# Mutational analysis of a minibinder against RsmD

The starting design was a 63-residue minibinder directed at the 16S rRNA (guanine(966)-N(2))-methyltransferase RsmD from Chlorobiales. All structures and binding effects described here were computed, not measured.

Target sequence: MRIIAGKYKRRLVGTVESLEVRPTTDRVRETVFNLLATRFDFENANVLDLFAGSGVLGFEAMSRGAQQITFVEQNMAVAKVLQQSIEQLKVEKESALQKQDAMGFLKRTAAVFDLIFCDPPYKSDVHSQVIDLVFSRNLLSERGYLVLEHHESQVYSEHEKFAFSKAFGITVVSFFEAVPDGTDEEDADDSL

Starting binder sequence: NLFSPKEREILRQIDISLKFQYRMFKKKLREAKEKGAGLEAYIAISEKYIENVIHVFEVLLSQ

The two are predicted to dock like this:
């Protein structure tokens, strides 16, 4: 897979071919990041790639200016390839690879993230638990987004923290935020 | 109302994105002022802001 934009544009990210998962297409990834760019500042952002896989979502955020990416990946073979990608890109200082279960990580972490990607494996049914933990444990910063990839049969538009969604055939990407729009105040200093 | 639910959602997303872009523009101008930047920097920041606003419409209306 290739990084689409930013300082690592066109760099390759390795994958474990023996693990048959439905990959996020370049089009889905590009659209998600273009949407984020309209309302999210990547610079100095702390990012969580919760079901990291190849880590391409985390690497894309890093390429667009994110300060720190935490990759969570339980599978040892996948995590090894992900670690190799971190080394090849020379981004060890910006990367934290957590070789553990995603739900266990969410239950124990003390960190707060500006951006959380959640793209669980096919047939996984963890989406509601992720949403619940992220918000009950206050893991998302005030201006941050939880970005959840899910099947169209799962509907989250009535959730209190739901912001918006984008459909890509049977795949839907839903965005959640800690503070609903309309409650934001402008910065106090408007003077130039 | 004048607009469909889908059209109202697009307008809401545009409003959110434009408010964000303006906040970032103000931040860049403030940083330039603190550094004592010259006029050319303010022009470049303003040109980038206009490009970003155009990009919001390109992204949100291509849905």
């Amino acid at each position: 897979m290739r990084i689409i934009a930013g300082k690592y544009k066109r760099r390759l990210v390795g994958t474990v071919e023996s693990l048959e998962v439905r990959p996020t297409t370049d089009r889905v990834r590009e659209t998600v990041f273009n949407l984020l760019a309209t309302r999210f500042d990547f610079e100095n952002a702390n990012v969580l790639d919760l079901f990291a896989g190849s880590g391409v979502l985390g690497f894309e955020a890093m390429s667009r200016g994110a300060q720190q990416i935490t990759f969570v990946e339980q599978n040892m073979a996948v995590a090894k390839v992900l670690q190799q990608s971190i080394e090849q890109l020379k981004v060890e200082k910006e990367s934290a690879l957590q070789k553990q279960d995603a739900m266990g990580f969410l239950k124990r972490t003390a960190a707060v993230f500006d951006l959380i990607f959640c793209d669980p494996p096919y047939k996984s049914d963890v989406h509601s638990q992720v949403i619940d933990l992220v918000f009950s444990r206050n893991l998302l910063s005030e201006r941050g987004y939880l970005v959840l990839e899910h099947h169209e049969s799962q509907v989250y538009s009535e959730h209190e923290k739901f912001a918006f969604s984008k459909a890509f055939g049977i795949t839907v990407v839903s965005f959640f935020e800690a503070v609903p729009d309309g409650t934001d105040e402008e910065d106090a200093d408007d003077s130039l | 109302n004048l607009f469909s639910p889908k059209e109202r959602e697009i307008l809401r997303q545009i409003d959110i994105s434009l408010k964000f872009q303006y906040r970032m523009f103000k931040k860049k101008l403030r940083e330039a002022k603190e550094k004592g930047a010259g006029l050319e920097a303010y022009i470049a920041i303003s040109e980038k802001y206009i490009e970003n606003v155009i990009h919001v419409f390109e992204v949100l209306l291509s849905q």

The binder lay with two helices against the end of a target helix (N34 to T38) and the following loop (R39 to D41). From binder helix 1, Q13, S17 and Q21 formed hydrogen bonds around target T38 and R39, F20 and M24 rested on the loop, and K27 paired with target D41. Binder R12 and Q13 also reached a target strand at A163 and F164. From helix 2, V56 and V59 met the target helix. Each step mutated the current lead, initially this design, and was compared with it.

## 1. Q13H, I16L and K26G

Q13H, I16L and K26G together lowered predicted binding. In helix 1, histidine kept the contact of Q13 with target F164 but lost its hydrogen bond to target R39, and binder S17 lost its bond to that arginine too. Leucine at 16 touched target R39 instead of D181, while position 26 stayed peripheral. The lost hydrogen bonds were a plausible cause, and the starting design was retained.

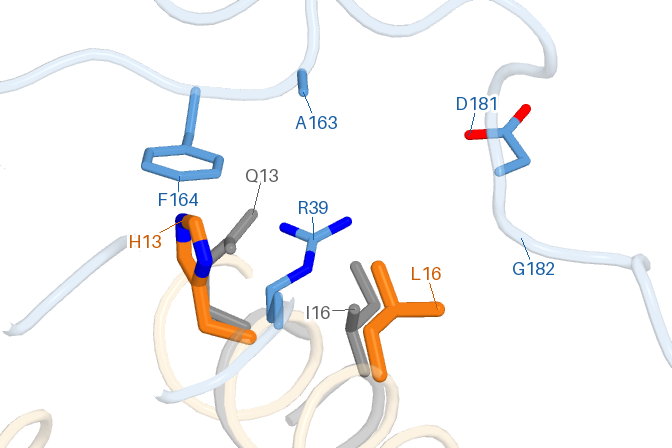
Q13H and I16L near target R39, F164 and D181, with old side chains in gray, new ones in orange and target residues in blue. Dashes in these pictures mark polar contacts in a single prediction; only those that persist from model to model count as bonds in the text.

## 2. K27Y and L29V

Against the current lead, K27Y with L29V was predicted to give a poorer binder. Valine preserved the contact of L29 with target L192, but uncharged tyrosine could not replace the salt bridge from K27 to target D41 and found no lasting partner. This suggested that the charge pair was useful. Neither mutation was kept.

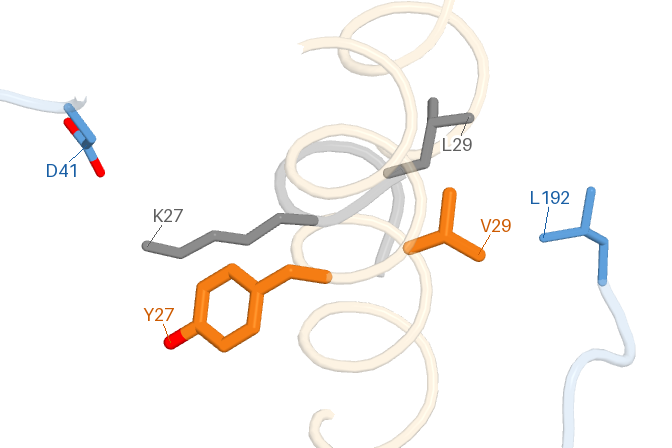
L29V and K27Y with target D41 and L192.

## 3. F20Y, R23T and V59K

F20Y, R23T and V59K seemed to hurt modelled binding severely and were discarded. The variant could not be placed reliably on the target. In the lead, F20 spanned target T38 to D41, R23 lay near the similarly charged target R143, and V59 sat against target N34, L35 and T38. Burying a lysine at 59 or a hydroxyl at 20 could have been costly, but the effects were not separable.

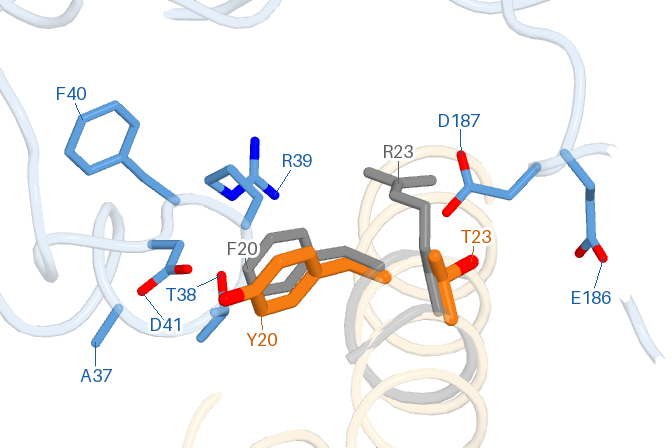
F20Y and R23T, overlaid on the earlier design's pose, with target A37 to D41, E186 and D187.

## 4. L2N and H55F

L2N with H55F greatly improved predicted affinity for the target. Position 2, in the binder's N-terminal loop, had no persistent target contact in either form. H55 in helix 2 had none either, whereas phenylalanine lay against target N34, A37 and T38. A broad nonpolar ring covering this helix face was the likelier source of the gain, which came despite binder L29 losing touch with target L192. The variant became the current lead.

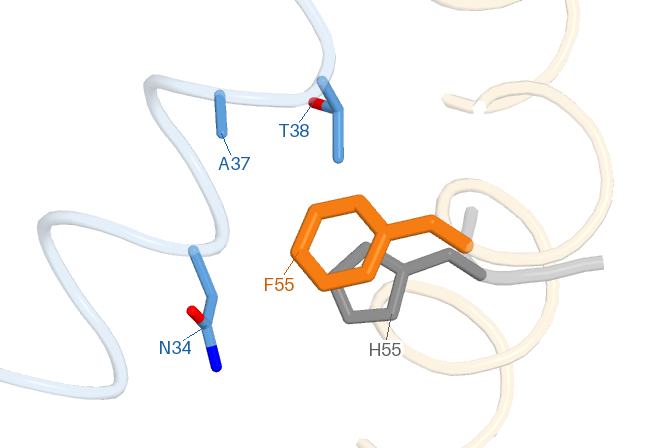
H55F beside target N34, A37 and T38.

## 5. S17E and Y22F

With S17E and Y22F in place, the binder appeared to fall far short of the current lead in predicted binding, and no dependable complex emerged. S17 had hydrogen-bonded to target T38 and R39, whereas Y22 only grazed target D190. Glutamate might seem a natural partner for that arginine, but it may have been too large for the space beside target T38. The pair was dropped.

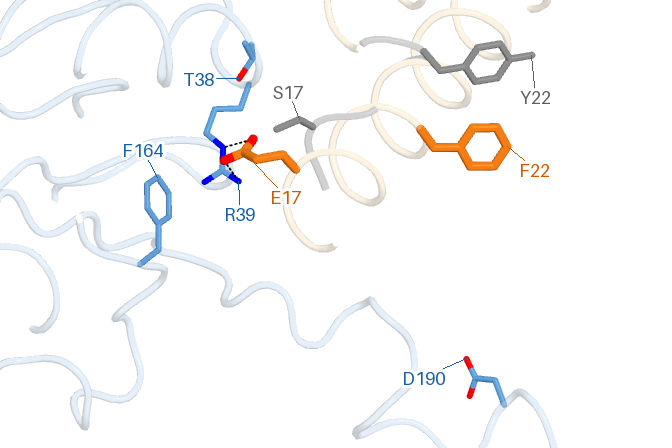
S17E and Y22F with target T38, R39, F164 and D190.

## 6. R30K and F55Y

Once R30K and F55Y were introduced, the modelled interaction weakened. Position 30 stayed clear of the target. Tyrosine at 55 still met target N34 and T38 and added a hydrogen bond to N34, but gave up target A37. The new bond may not have repaid the cost of removing water from the hydroxyl. The lead was unchanged.

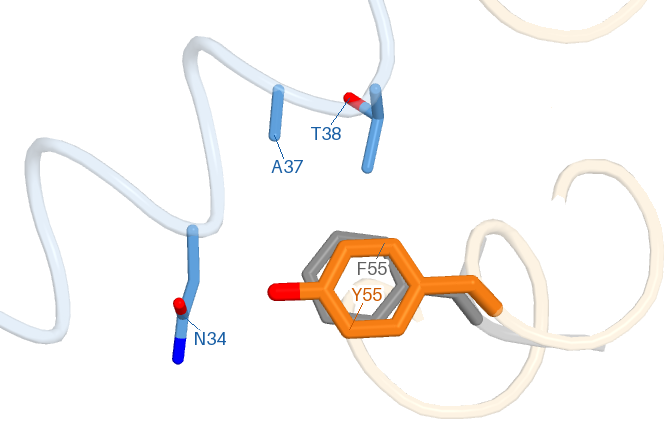
F55Y beside target N34, A37 and T38.

## 7. I16V and F20L

Predicted binding fell sharply with I16V and F20L, and neither was kept. Valine maintained the contact with target D181, but leucine reached only R39 of the target stretch that F20 had covered. Binder Q13 and S17 also lost their hydrogen bonds to target R39, and binder R23 no longer rested on target R143. The phenyl ring may therefore have both covered the loop and steadied neighboring contacts.

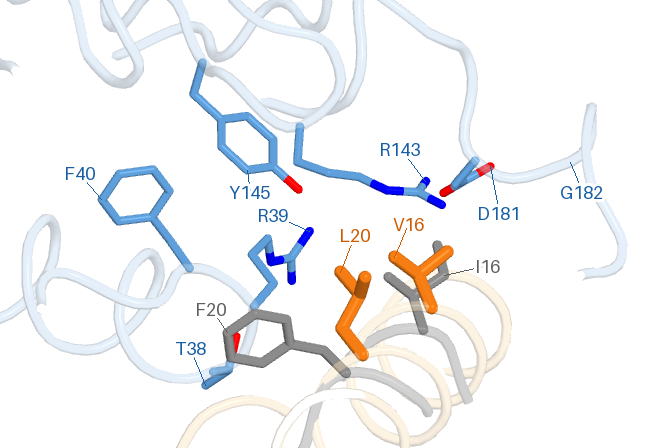
F20L and I16V with target T38, R39, F40, R143 and D181.

## 8. R12L, S17D and F55Y

R12L, S17D and F55Y were predicted to make a much poorer binder, with no trustworthy binding geometry, and were rejected. Leucine could not supply the side-chain hydrogen bond from R12 to the backbone of target A163, and aspartate again put a charge beside target T38. F55Y had been compatible with a defined complex in step 6, so the other mutations probably contributed.

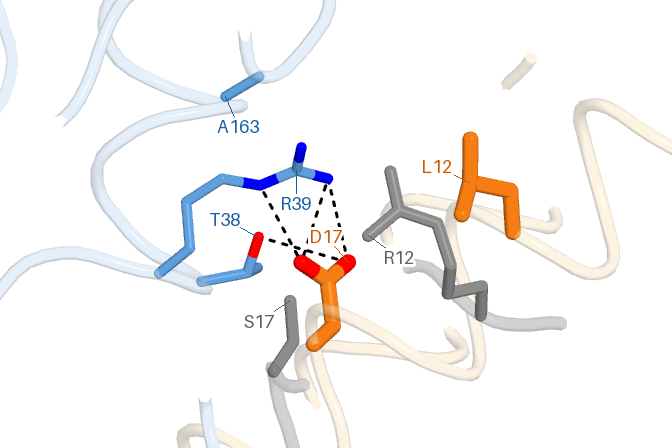
S17D and R12L with target T38, R39 and A163.

## 9. E9K, R23E and F55M

E9K, R23E and F55M seemed to do great harm to computed binding and were not adopted. Position 9 remained marginal to the target strand. Glutamate at 23 removed a potential repulsion with target R143 but formed no salt bridge in return, and flexible methionine at 55 touched only target N34. The binder also moved, and R12 lost its bond to the backbone of target A163.

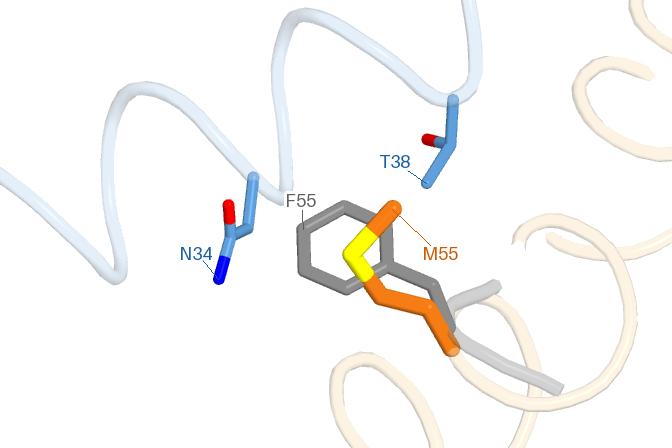
F55M with target N34 and T38, the old binder overlaid on the new pose.

## 10. Q21F, R23Y and K27F

Q21F, R23Y and K27F greatly weakened predicted affinity and left the binder's placement uncertain. Q21 had hydrogen-bonded to the backbone of target A37 and T38, R23 had leaned on target R143, and K27 had paired with target D41. Phenylalanine could offer neither the hydrogen bonds nor the charge, so this polar surface probably suited the aromatic set poorly. The lead stood.

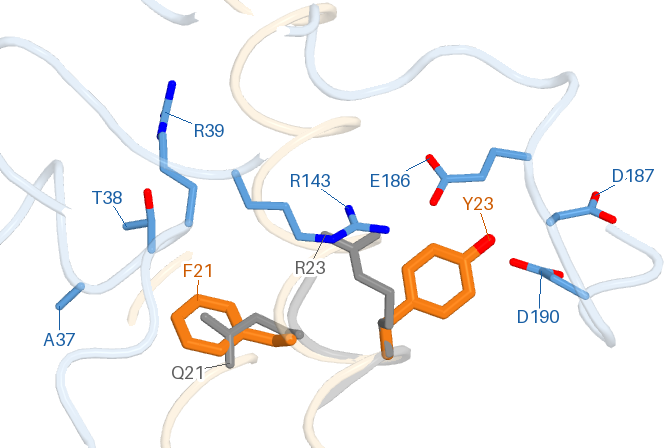
Q21F and R23Y, overlaid on the earlier design's pose, with target A37 to R39, R143, E186 and D187.

## 11. Q21M and K26A

With Q21M and K26A, the binder was predicted to underperform the current lead by a wide margin. K26 had only brushed target D190. Methionine at 21 touched target T38 but lacked the amide that had bonded to the target backbone. The binder settled differently: Q13 replaced R12 in bonding to target A163, I16 met target R39, and S17 lost target T38. Q21 thus appeared to help fix the binder's position, and both mutations were dropped.

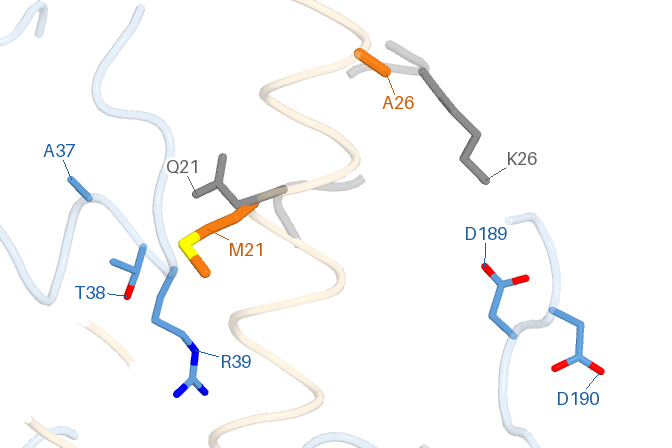
Q21M and K26A with target A37, T38, R39 and D190.

## 12. D15R, S17A and L60Y

Once D15R, S17A and L60Y were introduced, the modelled interaction strengthened. Position 15 did not engage the target. Alanine at 17 still fitted against target T38 but gave up the serine's hydrogen bonds. In helix 2, where L60 had scarcely reached the target, tyrosine lay against target L35 and T38 and hydrogen-bonded to T38 and R39, the serine's former partners. Binder K28 gained a salt bridge with target E43, while F55 lost target A37. The tyrosine's ring and hydroxyl offered a plausible explanation, although it was not tested alone. This variant became the current lead.

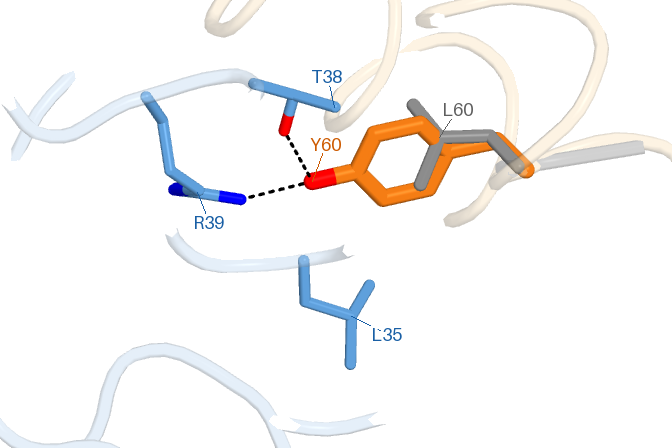
L60Y beside target L35, T38 and R39.

## 13. I16Y and F55I

Predicted binding dropped steeply with I16Y and F55I, so the lead was retained. Tyrosine at 16 kept target D181 and added contact with target R39. Isoleucine at 55, however, lost target N34 and only skimmed T38. The shorter, branched side chain probably could not reach across the helix face as the ring had.

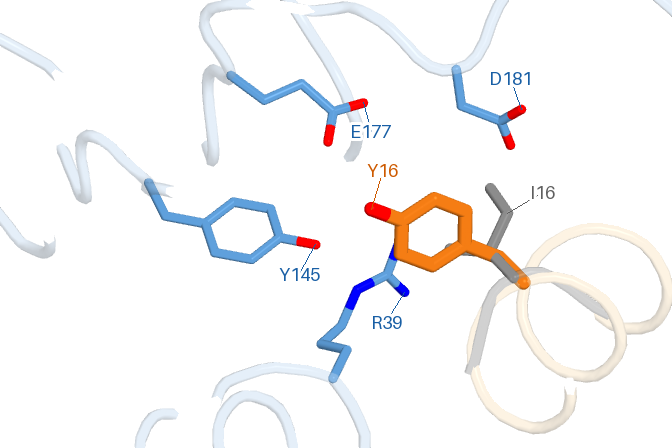
I16Y with target R39, Y145, E177 and D181.

## 14. K19P, F20L and Y60E

K19P, F20L and Y60E were predicted to leave a far poorer binder, for which no reliable complex was obtained. Proline replaced a lysine lying against target D187 and was liable to distort helix 1. Leucine again removed the ring over the target loop, and glutamate removed the one against target L35 and T38. Any of these could have contributed, and none was kept.

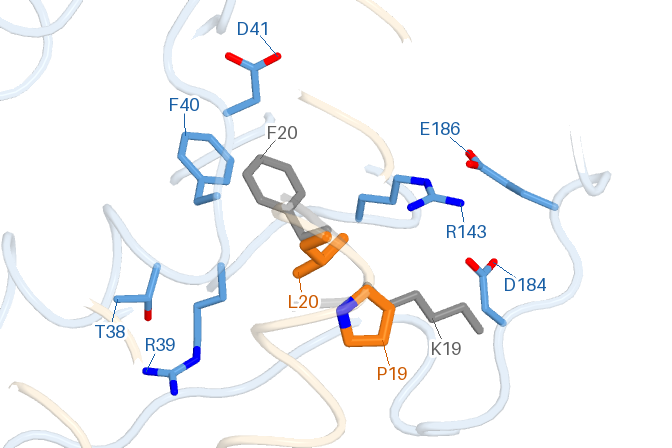
F20L and K19P with target T38 to D41, R143, D184 and E186.

## 15. M24I and F55L

M24I with F55L seemed to hurt modelled binding badly and was rejected. Isoleucine still touched target D41, and leucine still touched target N34 and T38, although binder Y60 lost its hydrogen bond to target R39. These modest contact changes did not fully explain so large a decline.

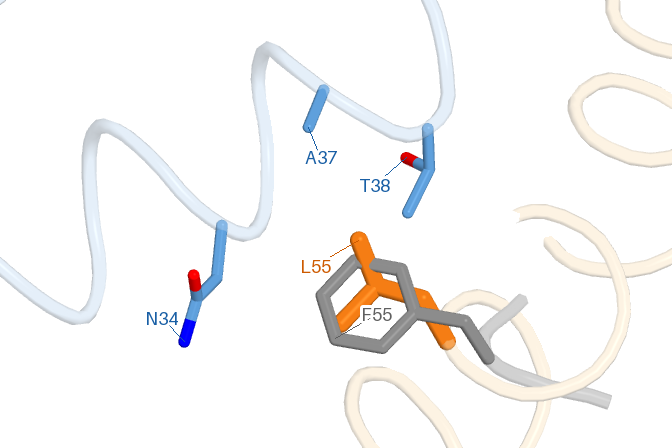
F55L beside target N34, A37 and T38.

## 16. A17V, F20W and Y60G

A17V, F20W and Y60G strongly reduced predicted affinity, and the binder's position could not be established. Valine and tryptophan added bulk near target T38 and the loop, while glycine removed the tyrosine's nonpolar contacts and hydrogen bonds. Crowding along helix 1 and a gap at helix 2 were both possible causes. The lead was unchanged.

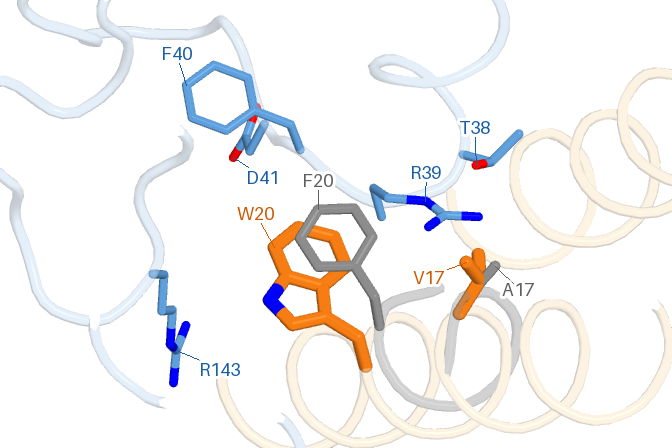
F20W and A17V with target T38 to D41 and R143.

## 17. K19H and F55T

With K19H and F55T, the binder appeared to trail the current lead greatly in predicted binding. Histidine at 19 touched target E186 rather than D187, and binder R23 also met E186. Threonine at 55 lost target N34 and was left at the fringe of T38. Reduced coverage of the target helix was again a likely factor, and neither mutation was carried forward.

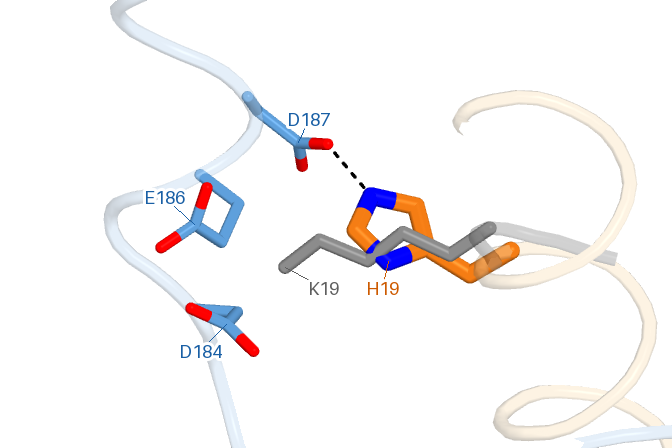
K19H with target D184, E186 and D187.

## Final design

The best design was that of step 12, carrying L2N, D15R, S17A, H55F and L60Y. It was predicted to bind far better than the starting design, with a confidently modelled interface.

Final binder sequence: NNFSPKEREILRQIRIALKFQYRMFKKKLREAKEKGAGLEAYIAISEKYIENVIFVFEVYLSQ

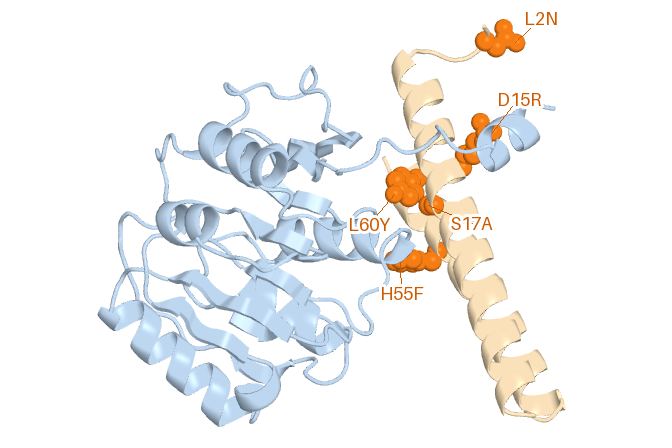
The final complex, with the target in pale blue, the binder in pale orange and side chains that differ from the start as orange spheres.

## What the predictions favor

The predictions favored enclosing target T38 and its neighbors with aromatic and small nonpolar side chains. On binder helix 2, this meant phenylalanine at 55, valines at 56 and 59, and tyrosine at 60, which also hydrogen-bonded to target T38 and R39. On helix 1, it meant phenylalanine at 20 across the loop and a small residue, alanine or serine, at 17.

Polar contacts surrounded this core. The favored binder had glutamines at 13 and 21, bonding to target R39 and to the backbone of target A37 and T38, and lysines at 27 and 28, opposite target D41 and E43. Binder I16, K19, M24 and Q63 added contacts with target D181, D187, D41 and K166, respectively.

The predictions argued against replacing F20 or F55, even with other aromatics, and against larger or acidic residues at 17. They also disfavored removing the amide at 21, the charge at 27 or the ring at 60. Because every step combined mutations, these preferences remain inferences from recurring patterns and modelled contacts.